Target, a response regulator transcription factor (possibly a single domain) from an unclassified Streptomyces: MPTVPRSGGCPLIGHVAARPGDRAQWAGQRLALLSAREREVAEAVAEGLSNEQISTRLHLSVGTVKAHLSSALTKLDLNNRVQLALLTHEARP

Starting antibody Fv: VH: QVQLVQSGAEVKETGESLNISCKVSGNISFDGSISWVRQMPGNGLEWMGRIIPFFSLINYRPSFQGHVTISADKSTSTAYLQWRSLKASDTAMYYCARRDVELSRSVNSFAVKDIWGQGTMVTVSS VL: EIVMTQSPLTLPVTPGAPASISCRSSQSLVDSDVPITVDWYLQKPGQSPQLLIYLNSNRASGVPDRFSGSGSGTDFTLKISRVEAEDVGVYYCMQVIPNPDFGQGTRLEIK

Predicted structure:
């Protein structure tokens, strides 16, 4: 009876790094849909900064930070900043 | 080119189970969000919930929590909406939908649109 | 959670005339971090809904420039500068975050 060797191509231990890289690569491709300012806001959100802290760091009004956050969530079809933070974390090498 | 293709119309009786499907085809990743929307006869649109395969995350509108199950199968690029036990009030048109955001052929601009399935009519008789 | 109220519910329009549809949310913010934004949809007779406007004012791909959206806070507006016969259908506003909520719809009718 055939015993299927587990070893098939990509699951091999030698390819473990490619699997984490696959998620990071996809997350990075999604984040590429953001403008430069939206990306800066996303990165700051992933660091756990409040809108006021992002405002100070990026020299933007709080209203502008909120607008960039709304735009990023809408472009990425996400419904809260936690999801944006998680996506942004997944994109990190 | 990108399509959401839903399973065909269903005629069921109360208490029966049902699974309807939404297959994503074309040059688009399955890992993005897919929503289900209900439209009861003569009524407006109601968002039911979404699945985001990338996060393995499902959000339900509270009124649908526990009554329907949303799931997905990445290997077939298919999302599902399931009932364990149909009610007459489940008679409706059901749509799946997702947002498509890509770099436009126009330089330096993004194109945003939604892609909607054709709908699955579900009729539940008592 | 968030109630989106559209007005009018039925909108008869003479061809070529402008049209305006109002959408009001029950809250100005979902939380302190993210303001209410709306998307606008058109469902033509017998068809699936289609996105017209996202983020209050951005036209979706392929949407004619006679459609425009505006608003902030709790008050949002879709305008059609010159209504054409192909614009007949039901228009929905939808707030997006945290969970989508549709307005009840506005049926646009010609003449």
């Amino acid at each position: 009876m055939p015993t299927v060797p587990r070893s098939g191509g990509c699951p091999l231990i030698g390819h473990v790094a490619a699997r984490p890289g696959d998620r990071a690569q996809w997350a990075g491709q999604r984040l590429a849909l953001l403008s430069a300012r939206e990306r800066e806001v996303a990165e700051a959100v992933a660091e756990g900064l409040s809108n006021e802290q992002i405002s100070t760091r990026l020299h933007l009004s709080v209203g502008t930070v909120k607008a960039h956050l709304s735009s990023a969530l809408t472009k990425l079809d996400l419904n809260n900043r936690v999801q944006l933070a998680l996506l942004t974390h997944e994109a990190r090498p | 080119q990108v399509q959401l293709v839903q399973s065909g119309a269903e005629v069921k009786e109360t208490g029966e189970s049902l699974n309807i499907s939404c297959k994503v085809s074309g040059n688009i990743s399955f890992d993005g969000s897919i929503s289900w929307v209900r439209q009861m006869p003569g009524n407006g649109l109601e968002w039911m919930g979404r699945i985001i395969p990338f996060f393995s995350l499902i959000n339900y509108r509270p009124s649908f929590q526990g009554h329907v199950t949303i799931s997905a199968d990445k290997s077939t690029s298919t999302a599902y909406l399931q009932w364990r036990s149909l009610k007459a009030s489940d008679t409706a048109m059901y749509y799946c939908a997702r947002r498509d955001v890509e770099l436009s052929r126009s330089v330096n601009s993004f194109a945003v649109k939604d892609i909607w399935g054709q709908g699955t009519m579900v009729t539940v008789s008592s | 959670e968030i109630v989106m109220t559209q007005s009018p519910l039925t909108l008869p329009v003479t061809p070529g005339a402008p049209a305006s549809i109002s959408c009001r949310s029950s809250q100005s913010l979902v939380d302190s971090d993210v303001p209410i934004t709306v998307d606008w949809y058109l469902q033509k007779p017998g068809q699936s809904p289609q996105l017209l406007i996202y983020l209050n004012s951005n036209r979706a791909s392929g949407v004619p420039d006679r459609f425009s959206g505006s608003g902030s806070g709790t008050d949002f507006t879709l305008k059609i500068s010159r209504v054409e016969a192909e614009d007949v259908g039901v228009y929905y506003c939808m707030q997006v975050i945290p969970n989508p909520d549709f307005g009840q719809g506005t049926r646009l009718e010609i003449k």

The site was largely helical. It included nonpolar patches at L33 and around W26, L86 and L87, a D77–N79 loop, and the stretch from K66 to K75. Binder residues are marked HC (heavy chain) or LC (light chain), and unmarked residues are the target's. Numbering is sequential along each chain.

All structures and binding changes were predicted by computation, and none was confirmed experimentally. Each trial was compared with the template, the best design up to that point.

## Trial 1

HC F54E, V101A and E102I were combined with LC P98Y. HC F54 had packed against R23, W26, L87 and E90, and HC V101 against L33 and K75. In their presence, predicted binding appeared diminished. No reliable pose emerged, but trading an aromatic ring for a carboxylate near E90 was a plausible liability.

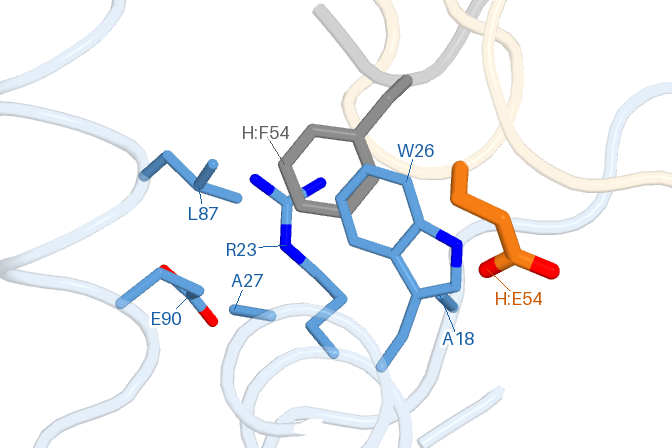
HC F54E near R23, W26, L87 and E90, with the old side chain gray, the new one orange and target residues blue. The close-ups each come from a single predicted structure, whose polar contacts are dashed; only those that persist from model to model count as bonds in the text.

## Trial 2

HC V101L accompanied LC S32D, D33G and V34E. LC D33 had formed a salt bridge with R81, and LC V34 had rested on L69 and L73. For this binder, the set was predicted to hinder binding. The pose was uncertain; losing the bridge and placing charge against leucines may both have contributed.

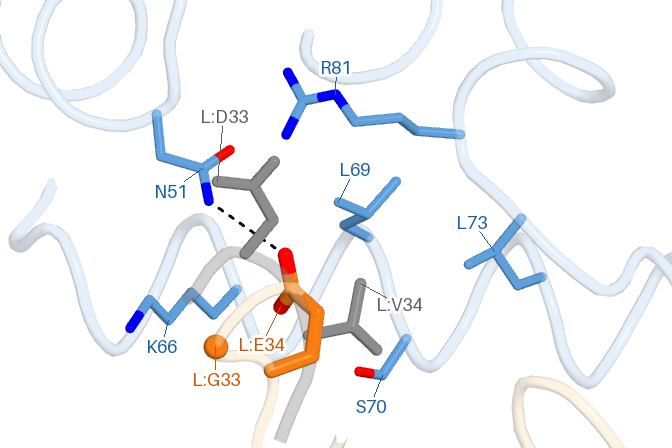
LC V34E and D33G near N51, L69, L73 and R81.

## Trial 3

HC D31P, HC F110Y and LC I97L altered residues touching W26, L33 and L73/N79, respectively. In the models, they appeared to boost binding, and the variant became the template. The pose shifted, HC Y110 hydrogen-bonded to the L33 and L34 backbone, and LC L97 also reached S70. Either gain could have helped.

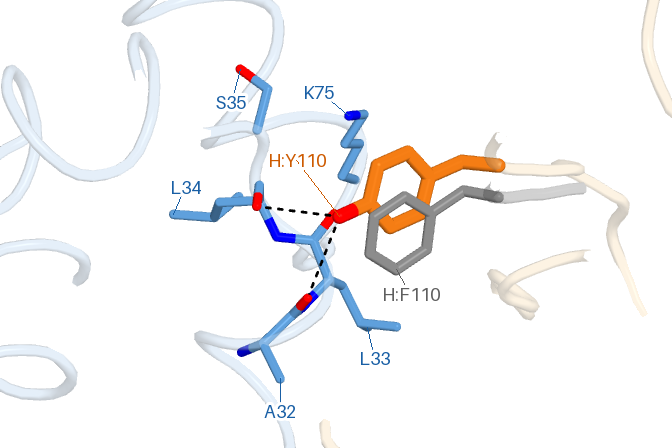
HC F110Y near L33 and L34.

## Trial 4

HC S29F, F55N and Y110F came with LC L55Q. HC F55 had contacted W26, L86, L87 and E90, while LC L55 lay against S70, S71 and T74. With these mutations, computed binding appeared greatly diminished. No dependable pose formed, perhaps because two nonpolar packing residues had become polar amides.

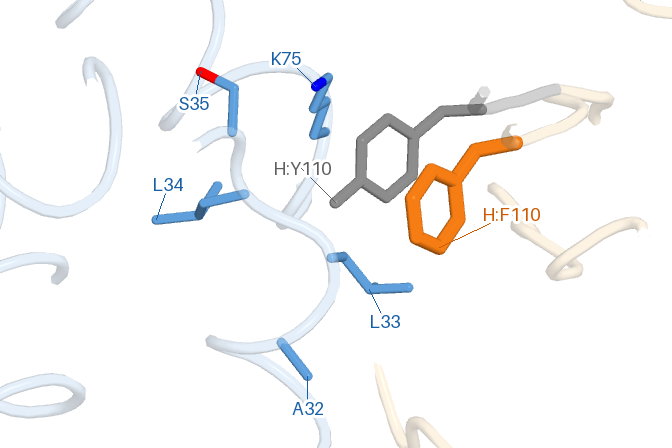
HC Y110F near L33 and L34, laid onto the template's pose.

## Trial 5

HC L57M, HC Y110E and LC L97V changed a residue grazing Q83, the hydrogen-bonding tyrosine and a leucine on S70, L73 and N79. Together they were predicted to be binding-neutral, leaving the template unchanged. HC E110 paired with K75 and HC M57 packed on Q83 and L86, while LC V97 kept only L73. Gains may have offset losses.

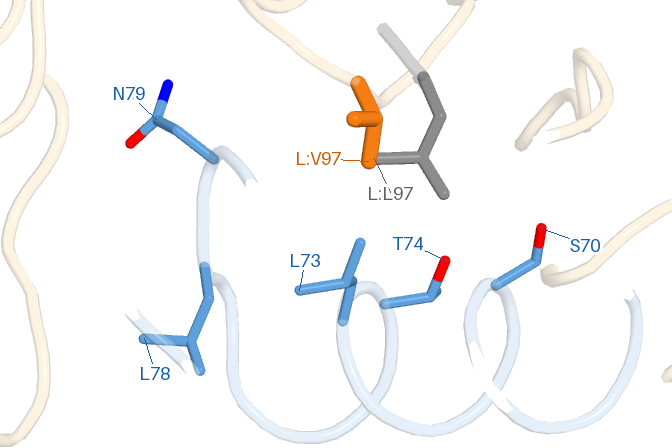
LC L97V near S70, L73 and N79.

## Trial 6

HC G32F, S33N, I58M and Y110F were tried together. HC S33 had hydrogen-bonded to D77, and HC Y110 to the target backbone. Computationally, the set appeared neutral and was not kept. In a shifted pose, HC N33 bonded to the D77 backbone and HC F110 still touched L33, suggesting that the tyrosine hydroxyl was dispensable.

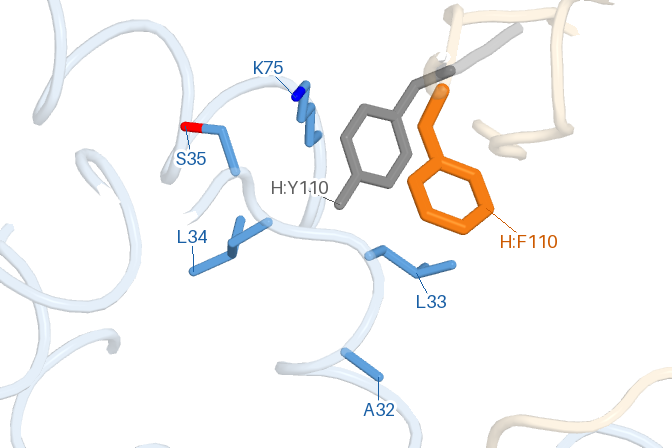
HC Y110F near L33 and L34.

## Trial 7

HC R50E and Y110F joined LC T37A and Y54R. HC R50 had formed a salt bridge with D77 and a hydrogen bond with N79; the LC residues had only brushed S70 and T74. In this variant, predicted binding appeared sharply diminished. The pose was unresolved, but charge reversal beside D77 was the likeliest cause.

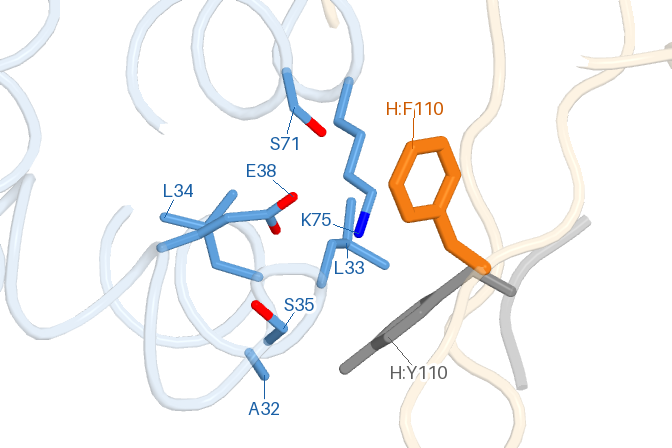
HC Y110F near L33 and K75, laid onto the template's pose.

## Trial 8

HC P31E, S33Y and S56T came next. HC P31 had grazed W26, and HC S33 had bonded to D77. These mutations were predicted to hinder binding severely. No trustworthy pose was found, though a bulky tyrosine might have crowded the D77 loop.

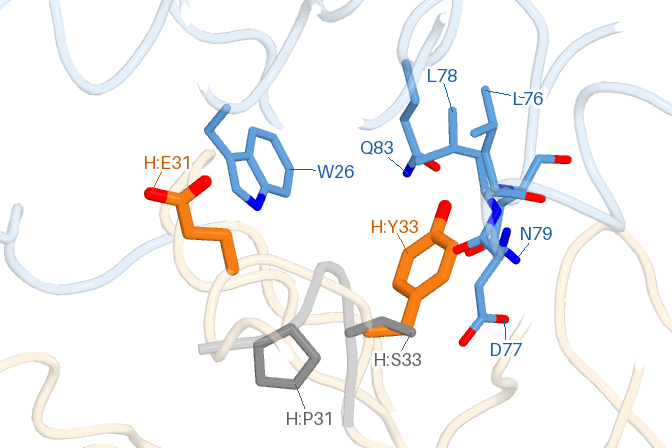
HC S33Y and P31E near W26 and D77, laid onto the template's pose.

## Trial 9

HC S56Y, V101L and Y110E were paired with LC L97F. HC V101 and Y110 had shared L33, and LC L97 had touched S70, L73 and N79. By calculation, the combination appeared neutral and was set aside. HC L101 and E110 retained L33, LC F97 retained S70 and L73, and HC Y56 reached L12. Conserved packing probably explained the tolerance.

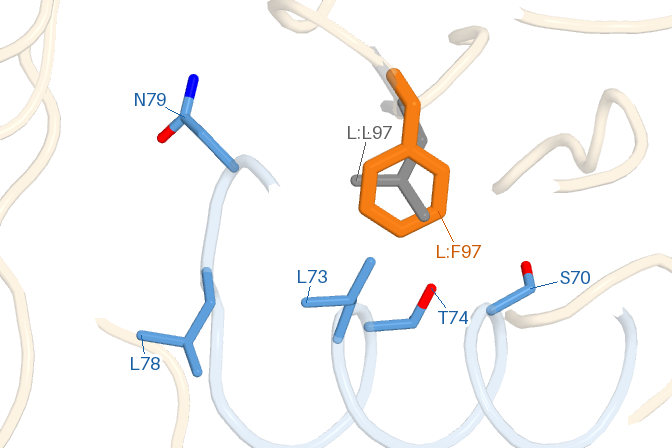
LC L97F near S70, L73 and N79.

## Trial 10

HC F54Y, L57D, N59Q and S104D were introduced. HC F54 had touched R23 and W26, while HC L57 and N59 only skimmed Q83. In their presence, predicted binding appeared enhanced, giving a new template. With the pose shifted, HC Y54 also covered L87 and E90, and HC D57 hydrogen-bonded to N79 and Q83. A carboxylate likely suited those amides, although no mutation was tested alone.

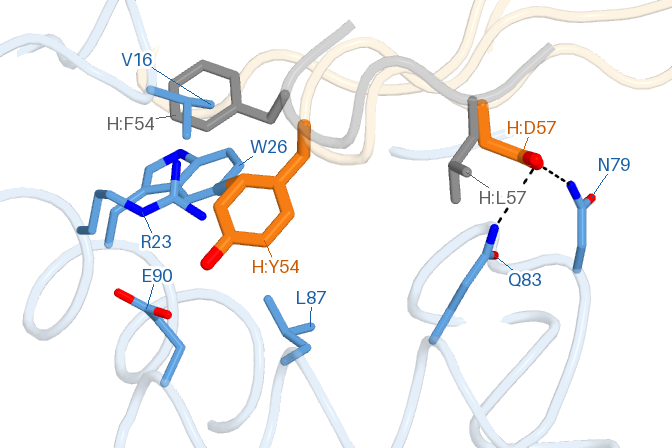
HC F54Y and L57D near W26, N79, Q83 and E90, with the old binder laid onto the new pose.

## Trial 11

HC F55V, A97L and K113S accompanied LC T37S. Only HC F55 had made substantial contact, with L78, Q83, L86 and L87. For this binder, the set was predicted to hinder binding greatly. HC V55 lost L78, the pose moved, and HC D57 released N79. Valine may have been too small for this nonpolar patch.

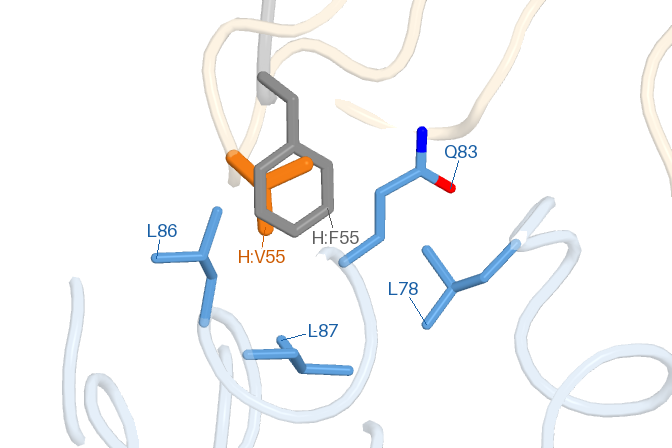
HC F55V near L78, Q83, L86 and L87.

## Trial 12

HC S29W, S35M, R99M and V101F were combined. HC S29 had grazed W26 and Q29, HC R99 had grazed T74, and HC V101 had packed on L33. In the models, they appeared to compromise binding. The pose shifted and HC M99 lost contact, yet HC W29 and F101 gained packing, so the contacts offered no clear explanation.

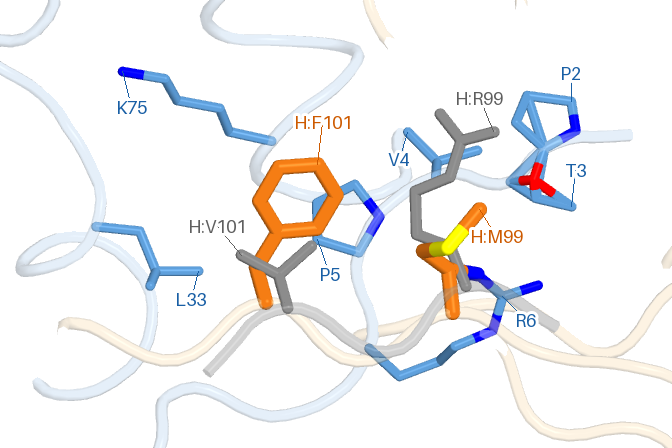
HC V101F and R99M with L33 and K75.

## Trial 13

HC S35K, Y54K, D100E and I115R changed one contacting residue, HC Y54, which had spanned R23, W26, L87 and E90. With this set, computed binding appeared greatly diminished. In an altered pose, HC K54 bridged to E90 but sat near positively charged R23. The bridge apparently could not replace aromatic packing.

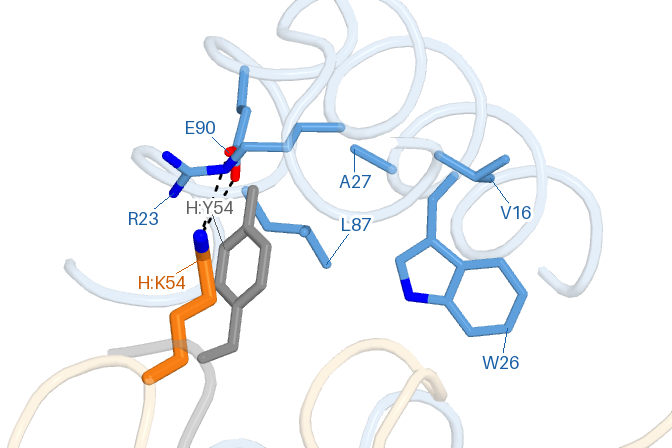
HC Y54K near R23, W26, L87 and E90.

## Trial 14

HC V101P and A111V joined LC V30L and P35I. HC V101 had touched L33, and LC P35 had touched K66 and S70. Together they were predicted to help binding and were carried forward. The pose shifted, HC P101 packed on both R30 and L33, and LC I35 met A67 and made a backbone hydrogen bond to S70. Proline may also have stiffened CDR-H3.

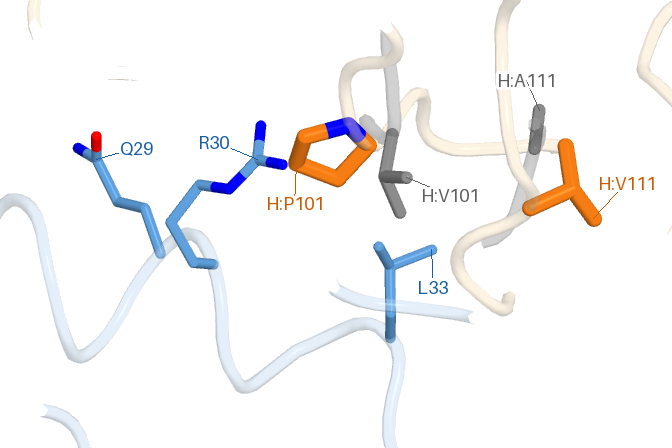
HC V101P and A111V near R30 and L33, with the old binder laid onto the new pose.

## Trial 15

HC Y54P, Q59N and R99T came with LC S32R. HC Y54 now also hydrogen-bonded to E90, HC R99 engaged R30, T74 and D77, and LC S32 bonded to K66. Computationally, the mutations appeared to compromise binding severely. The pose moved, HC P54 kept only W26, HC T99 disengaged, and LC R32 lost the K66 bond. These losses probably compounded.

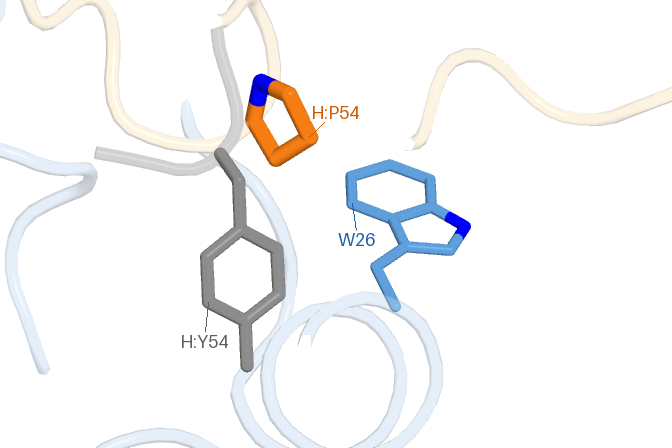
HC Y54P near W26, with the old binder laid onto the new pose.

## Trial 16

HC R99Q, HC Y110R and LC L97S replaced residues contacting R30/T74/D77, A32/L33 and S70/L73, respectively. In their presence, predicted binding appeared diminished. HC Q99 kept only its backbone bond to R30, HC R110 left L33, and LC S97 left L73. Reduced packing on both leucines was a likely factor.

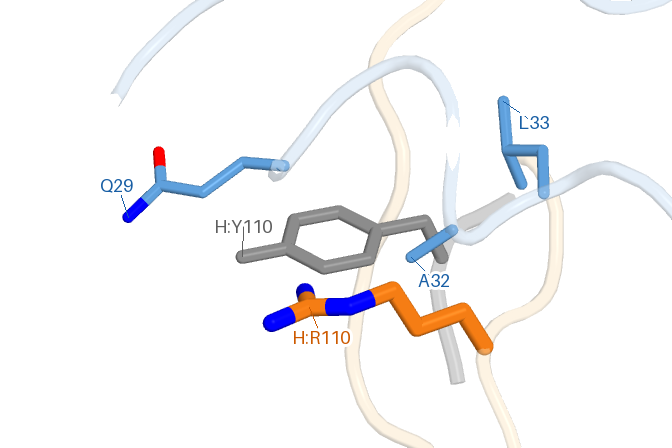
HC Y110R near A32 and L33.

## Trial 17

HC Y54G, P101V, V111A and V112D altered the ring over W26 and three residues around L33. The set was predicted to hinder binding. In a shifted pose, HC G54 merely brushed R23, and HC A111 and D112 lost L33. Both nonpolar patches were less covered, which probably mattered.

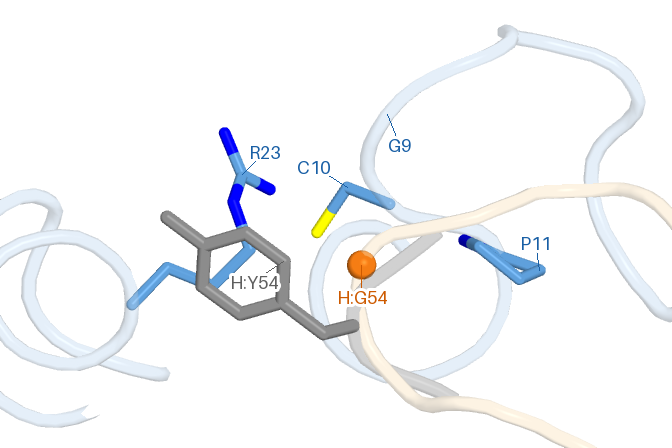
HC Y54G near R23, with the old binder laid onto the new pose.

## Trial 18

HC S33R, HC Y54R and LC L97F changed residues engaging D77, the W26 patch and S70/L73, respectively. In the models, they appeared to compromise binding. HC R33 bridged to D77, but HC R50 lost its own bridge there. HC R54 paired with E90 but lost L87 and approached R23. The new salt bridges apparently did not cover those costs.

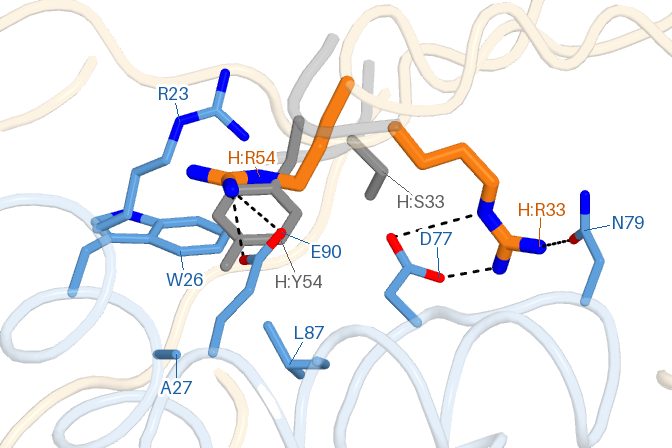
HC Y54R and S33R near R23, W26, D77 and E90.

## What the predictions favored

The best design came from trial 14 and carried the mutations of trials 3, 10 and 14. Its interface was confidently modelled, and its predicted binding was far better than the starting design's.

Final sequence: VH: QVQLVQSGAEVKETGESLNISCKVSGNISFPGSISWVRQMPGNGLEWMGRIIPYFSDIQYRPSFQGHVTISADKSTSTAYLQWRSLKASDTAMYYCARRDPELDRSVNSYVVKDIWGQGTMVTVSS VL: EIVMTQSPLTLPVTPGAPASISCRSSQSLLDSDVIITVDWYLQKPGQSPQLLIYLNSNRASGVPDRFSGSGSGTDFTLKISRVEAEDVGVYYCMQVLPNPDFGQGTRLEIK

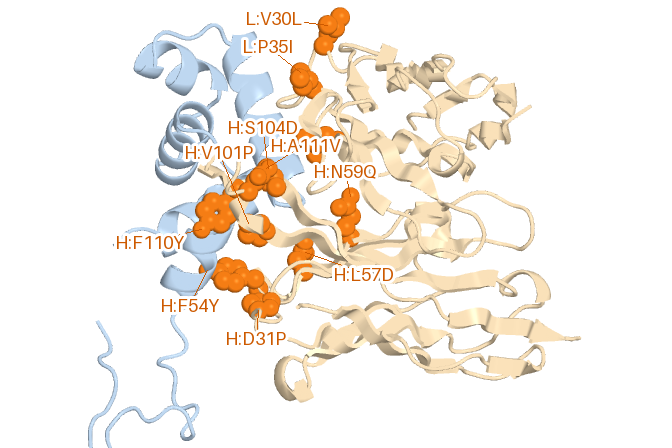
The final complex, with the target pale blue, the binder pale orange and mutated side chains as orange spheres.

Because mutations were always grouped, individual preferences remained inferences. The predictions favored aromatic rings at HC 54 and 55, covering W26, L86 and L87. Around the target's loop, they favored a small polar residue at HC 33, arginines at HC 50 and 99 near D77, and aspartate at HC 57 for N79 and Q83.

L33 was best served by nonpolar packing from HC P101, Y110 and V112, although HC 110 tolerated phenylalanine or glutamate. On the light chain, the models favored LC D33 opposite R81 and nonpolar side chains at LC 34, 35, 55 and 97 along the K66–K75 stretch. The changes to avoid were removing either CDR-H2 ring, placing charge at HC 54, making HC 50 acidic, enlarging HC 33 greatly, and replacing HC R99.